# Editing a minibinder against 7,8-dihydroneopterin aldolase

The starting design is a 70-residue minibinder against 7,8-dihydroneopterin aldolase from Verrucomicrobiota.

Starting design: MKLTPEEILQKLKEIIEEAQRKGKPFDLRISLKPLEEGDENSFSEENGVITASYPYDGYLLVITISVEQD

Target: MTGRIHIKNLVFHGHHGVLPEEHTLGQRFELDLELVLDIAAAAAGDDLTQTVNYAEVVARCRDIVQGERHKLLEALARRILVRILADFPLLTEAGIVLRKPSAPVAAIFDTIALETRLSRADLDRLSEPRQ

Predicted structure:
């Protein structure tokens, strides 16, 4: 019984980007998360230990987005997904939509977003030494 | 009164940090606009909205901060 837990529109202030102004001032970042796990045991037994604590996931995202500095949305997204899969072993896969609505681009838009996902198999490949 | 880009950035940083210390919601936008004749360094505050701008790489860099009022 596969479950998909959605956390929609987490909002944090972060200092990611390539401009000195982004580094110094920061900006709003918005996250949608998709957490994939087998929910059969939690559902059958009404058991909190057989699922993922959403508050802890939010805390991990806050630590990374508010406390780290990355130039690229790709790097920030990868960092978040790696941390979530490492810290929540019940998950088989995690996905993110990472939005940067105030990206300093000479255009009119609602937001710029990166969507990506990472499976546990992908996590194992990223952990292997490179030649 | 004309501030340098560095002085503008420092003032904006202080405003953001104060809002964060007080737990006040704020909206910050950094944008680029085509540079027009007469564009120069600017810093203004009106109705809880701070707007700052200066030339950057052939564009006008515009920074706006809205802090929720008490």
């Amino acid at each position: 019984m596969t479950g998909r837990i959605h956390i929609k529109n987490l909002v944090f202030h972060g200092h990611h980007g390539v401009l000195p102004e982004e580094h110094t001032l920061g900006q709003r970042f918005e996250l949608d998360l998709e957490l994939v796990l087998d929910i059969a045991a939690a559902a059958a037994g009404d058991d909190l230990t057989q699922t993922v604590n959403y508050a802890e996931v939010v805390a991990r995202c806050r630590d990374i987005v508010q406390g780290e500095r990355h130039k690229l949305l790709e790097a920030l997204a990868r960092r978040i997904l790696v941390r979530i899969l490492a810290d929540f072993p019940l998950l088989t896969e995690a996905g993110i939509v990472l939005r940067k609505p105030s990206a300093p681009v000479a255009a009119i838009f609602d937001t710029i977003a990166l969507e990506t996902r990472l499976s546990r198999a992908d996590l194992d490949r990223l952990s292997e030494p490179r030649q | 009164m004309k501030l340098t880009p560095e002085e503008i950035l420092q003032k904006l940083k202080e405003i953001i940090e104060e809002a964060q210390r007080k737990g006040k919601p704020f909206d910050l936008r950094i944008s680029l606009k085509p540079l027009e004749e007469g564009d120069e360094n600017s810093f203004s505050e009106e109705n809880g909205v701070i707007t700052a701008s200066y030339p950057y790489d052939g564009y006008l860099l515009v920074i706006t901060i809205s802090v929720e009022q008490d």

Every structure and outcome here comes from computation, not measurement.

The binder's first helix lays L9, L12, K13 and I16 against a helical patch formed by target E21, T24 and L25. Along its first strand, F26 meets target H13, L28 makes a backbone hydrogen bond to target S102, and I30 and L32 reach target P104. From the third and fourth strands, Y54 and L61 contact target E21, while Y56, Y59 and I63 touch target L19, A106 and L25, respectively.

Each round edits the baseline, meaning the best design so far.

## Round 1: I30Y

With I30Y, the binder is predicted to far outperform the starting design. Isoleucine rests against target E21, E22 and P104. Tyrosine keeps those contacts, adds target Q27 and hydrogen-bonds to the backbone of target E21 and G26. Its ring probably fills the site while its hydroxyl reaches polar backbone atoms. I30Y is carried forward.

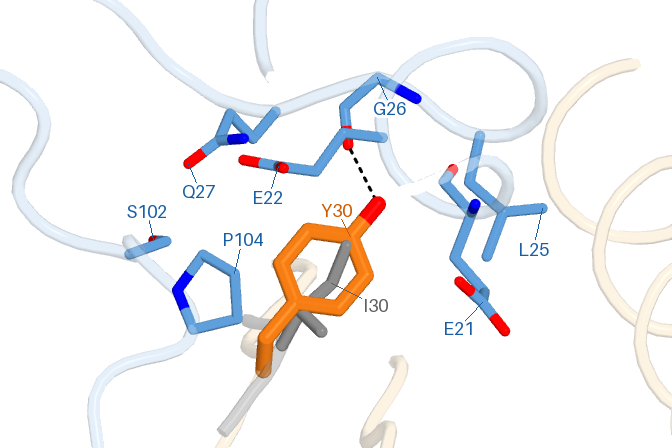
Binder edit I30Y, with the old side chain gray, the new one orange and target residues, including E21, G26 and P104, blue. Each close-up shows one of several predicted models, with close polar atoms joined by dashes; the text goes by what most predictions agree on, which may be fewer bonds.

## Round 2: Y30E

Y30E makes predicted binding deteriorate sharply. The variant cannot be placed reliably on the target, so its contacts are unknown. Plausibly, losing the ring and bringing a negative charge near target E21 and E22 both hurt. Y30 stays.

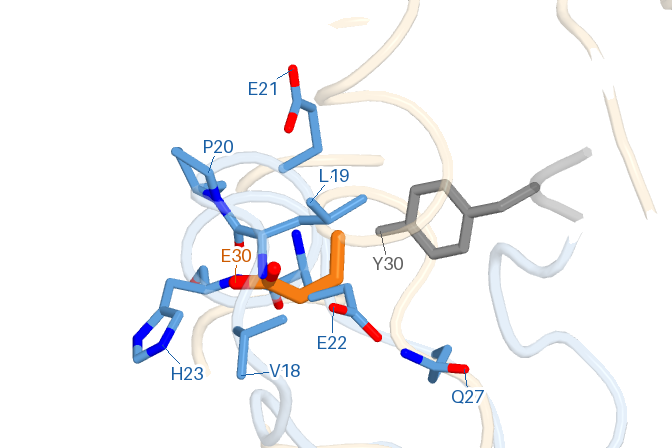
Y30E laid onto the earlier design's pose, near target E21, E22 and Q27.

## Round 3: L28V

As I read the prediction, L28V is a gain for binding. The shorter side chain gives up target L25, but the backbone hydrogen bond to target S102 remains. Binder R29 now packs against that serine, and binder Y30 forms a backbone-to-backbone hydrogen bond with it. Valine favors strands and may help this one settle against the target loop. L28V joins the baseline.

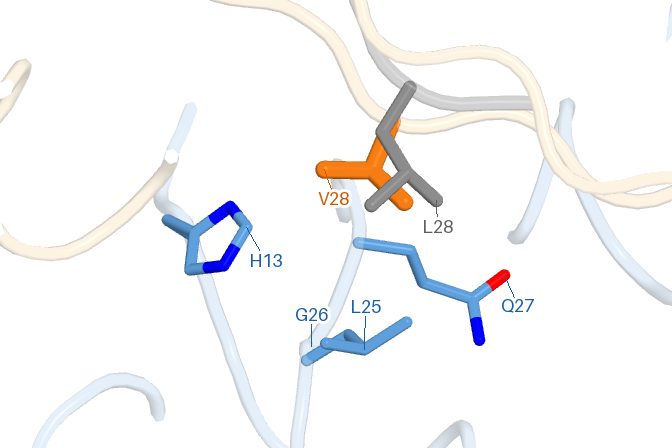
L28V beside target H13, L25, G26 and Q27.

## Round 4: Y30F and L61F

If Y30F and L61F were made, binding would be expected to suffer. Binder F30 keeps the ring's packing and adds target L25, but the hydrogen bonds to target E21, G26 and S102 disappear. Binder F61 adds target P104, while binder R29, Y56 and I63 lose contacts. The missing hydroxyl is a reasonable suspect, though the pair does not isolate it. Neither edit is kept.

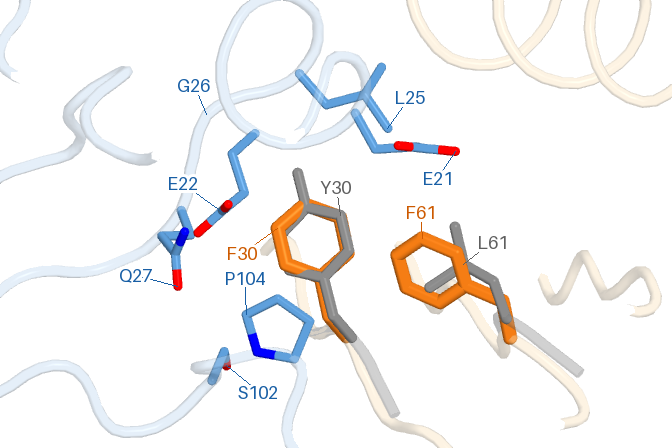
Y30F and L61F near target E21, G26 and P104.

## Round 5: V28S

Given V28S, the binder is predicted to bind less well. Serine trades the backbone hydrogen bond to target S102 for a bond to the backbone of target G26. A small polar residue may support the strand less well than branched valine. V28 stays.

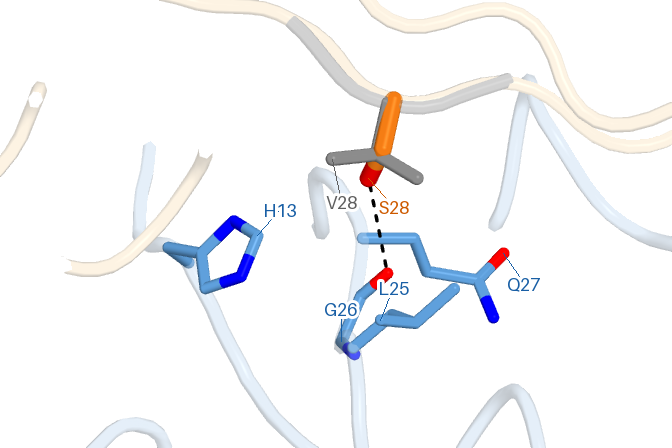
V28S beside target H13, L25 and G26.

## Round 6: L12Y and Y54R

The L12Y and Y54R variant is expected to lose affinity. On the binder's helix, Y12 only grazes target L25, where leucine packs. Binder R54 replaces tyrosine's hydrogen bond and packing with a salt bridge to the same target residue, E21. Contacts between the first strand and target S102 also thin out. Either edit could be responsible, and both are dropped.

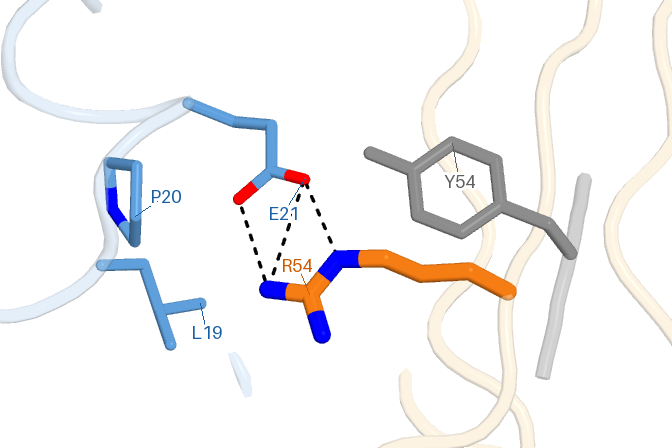
Y54R near target L19, P20 and E21.

## Round 7: I16L

With I16L, the modelled binder performs about like the baseline. Both isomers lean on target L25, which suggests that either shape serves at this helix position. Binder V28 gains target H13 and loses its bond to target S102, with no clear net effect. I16 stays.

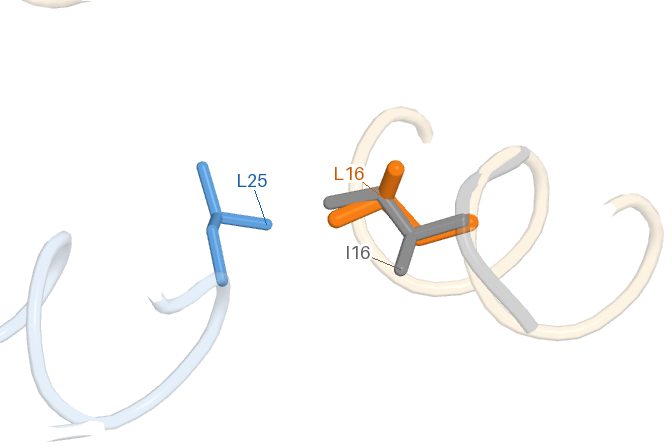
I16L beside target L25.

## Round 8: Y54H

Under Y54H, predicted binding holds roughly steady. Histidine preserves the hydrogen bond to target E21 without tyrosine's packing, so the polar contact may be the more useful part of this third-strand residue. The baseline keeps Y54.

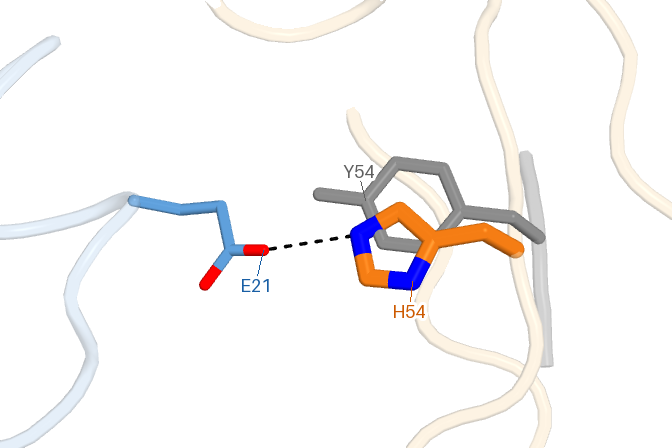
Y54H beside target E21.

## Round 9: L12F

L12F reads as a loss for predicted binding. Leucine and phenylalanine both sit against target L25, so the contacts do not explain the result. An aromatic ring may fit poorly at this helix position, which would agree with the pair containing L12Y. L12 is retained.

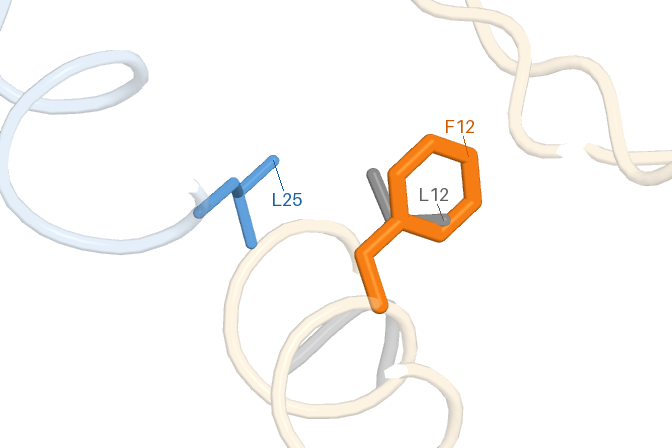
L12F beside target L25.

## Round 10: R29Q and Y56K

If R29Q and Y56K were made, binding would be expected to improve. On the first strand, Q29 keeps arginine's hydrogen bond to target S102 without its packing, and binder Y30 loses its backbone bond to that serine. On the third strand, K56 gives up tyrosine's contact with target L19 to lie against target E21 and form a salt bridge.

Charge pairing is an attractive explanation, but neither edit is tested alone. Both enter the baseline.

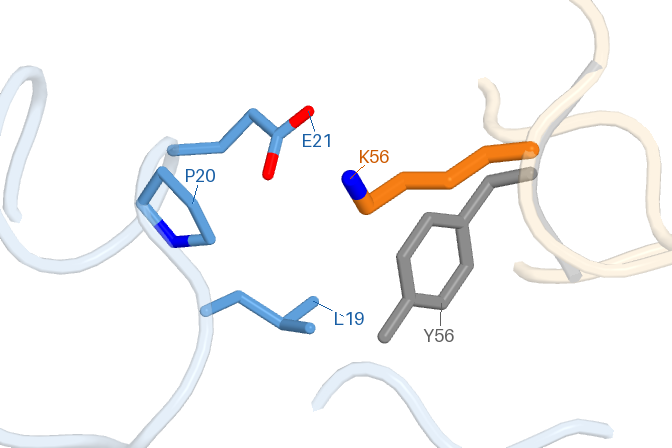
Y56K near target L19, P20 and E21.

## Round 11: L9F and K56Q

Given L9F and K56Q, the binder is predicted to bind far worse. Binder F9 keeps leucine's contacts with the target helix and adds target P20. Neutral Q56 loses the salt bridge and only brushes target L19 and E21. Binder V28 and Q29 also lose their hydrogen bonds to target S102. The lost charge, a shift caused by the larger ring, or both could be at work. Neither edit is kept.

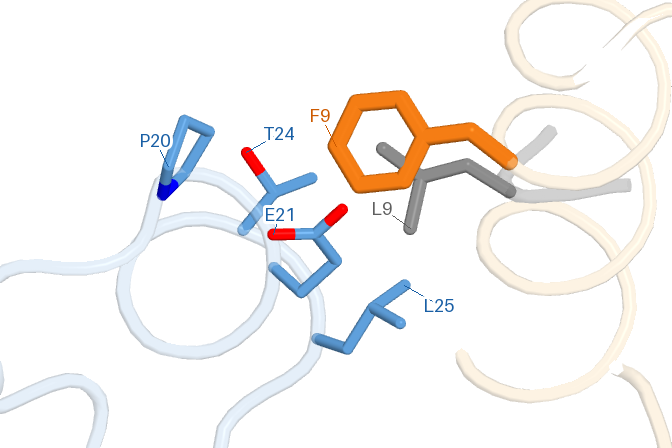
L9F near target P20, E21, T24 and L25.

## Round 12: I16F and F26Q

The I16F and F26Q variant loses predicted affinity. Binder position 16 switches from target L25 to target H13, while position 26 leaves that histidine and finds no lasting partner. Binder V28 also touches target H13, but it and Q29 lose their bonds to target S102. A ring on the helix apparently cannot stand in for the original arrangement. The baseline is unchanged.

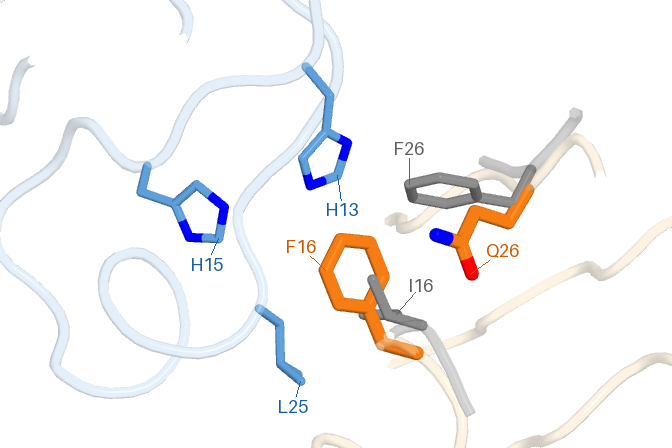
I16F and F26Q near target H13, H15 and L25.

## Round 13: I16E and Y30S

With I16E and Y30S, the modelled binder falls far below the baseline. Binder E16 still touches target L25, though it puts a charge beside a nonpolar side chain. Binder S30 bonds to the backbone of target S102 but loses all of tyrosine's contacts with target E21, E22, G26, Q27 and P104. Either change could be costly, and both are discarded.

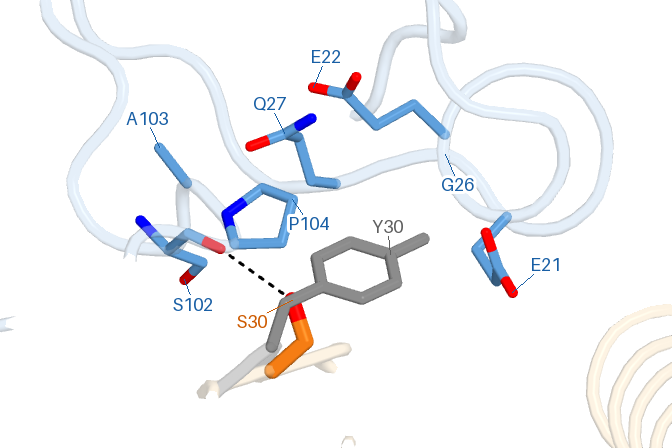
Y30S, from the paired variant, near target E21, G26, S102 and P104.

## Round 14: L12A and L61F

Under L12A and L61F, computed binding stays about level. Even alanine at binder position 12 reaches target L25. On the fourth strand, F61 keeps target E21 and adds target L19 and P104. Elsewhere, binder V28 gains target H13 and binder L32 loses target V105. The edits may each be harmless, or their effects may cancel. Neither is carried forward.

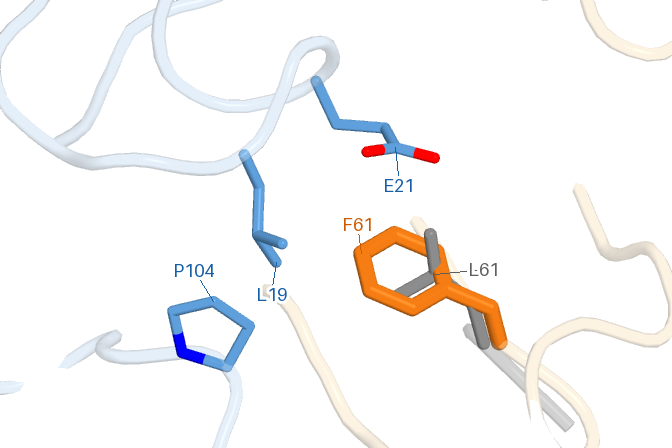
L61F near target L19, E21 and P104.

## Round 15: Y30S

On its own, Y30S is a large loss for predicted binding. Serine again bonds to the backbone of target S102 and seems too short to replace tyrosine's packing or its bonds to target E21 and G26. This edit could account for the drop in round 13, leaving the effect of I16E unresolved. Y30 stays.

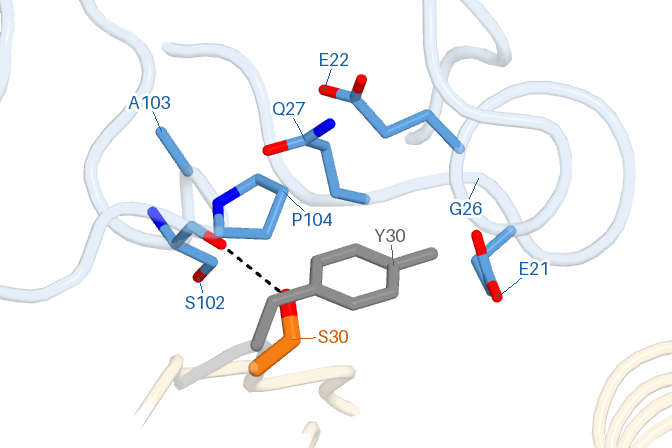
Y30S near target E21, E22, Q27 and S102.

## Round 16: L9K and F26H

If L9K and F26H were made, predicted binding would be badly compromised. Binder K9 touches target E21 without forming a salt bridge and lets go of target T24 and L25. Binder H26 hardly reaches target H13, and the bonds around target S102 rearrange. Reduced nonpolar packing is a likely cause, though the two edits cannot be separated. Both are dropped.

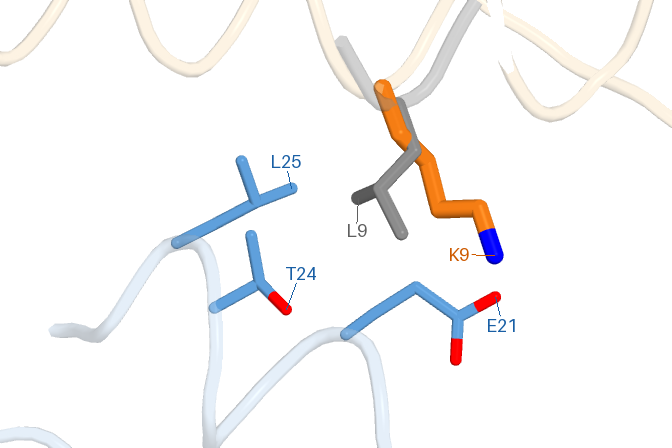
L9K near target E21, T24 and L25.

## The resulting design

The best design is the baseline from round 10, carrying L28V, R29Q, I30Y and Y56K. It is predicted to bind far better than the start, and its interface is modelled with confidence.

Final design: MKLTPEEILQKLKEIIEEAQRKGKPFDVQYSLKPLEEGDENSFSEENGVITASYPKDGYLLVITISVEQD

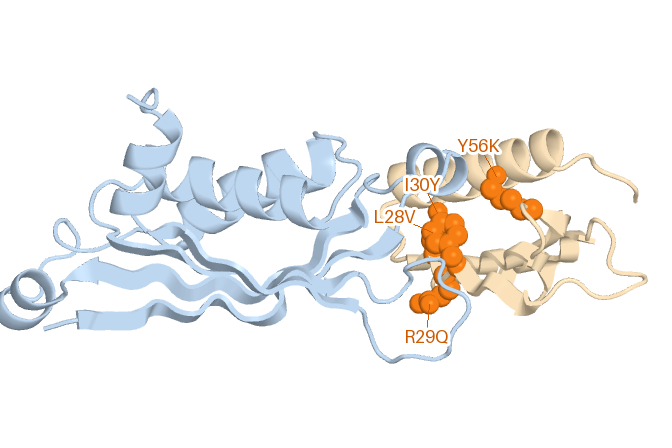
The final complex, with the target pale blue, the binder pale orange and the side chains changed by L28V, R29Q, I30Y and Y56K as orange spheres.

## What this target wants from a binder

The predictions most clearly favor tyrosine at binder position 30, where it packs among target E21, E22, Q27 and P104 and hydrogen-bonds to the target backbone. Isoleucine, serine and glutamate all fare far worse. Nearby, they favor valine over leucine or serine at position 28, with the strand hydrogen-bonded to target S102.

Around target E21, the favored arrangement has a hydrogen-bonding ring at binder position 54, either tyrosine or histidine, and lysine at 56, whose gain is seen only together with Q29.

Against target T24, L25 and H13, the predictions favor keeping the binder's nonpolar face: leucine at 9, an aliphatic residue at 12, isoleucine or leucine at 16 and phenylalanine at 26. They argue against aromatic bulk at 12 and, on the weaker evidence of paired edits, against lysine or phenylalanine at 9, polar residues at 26 and removing the hydroxyl at 30.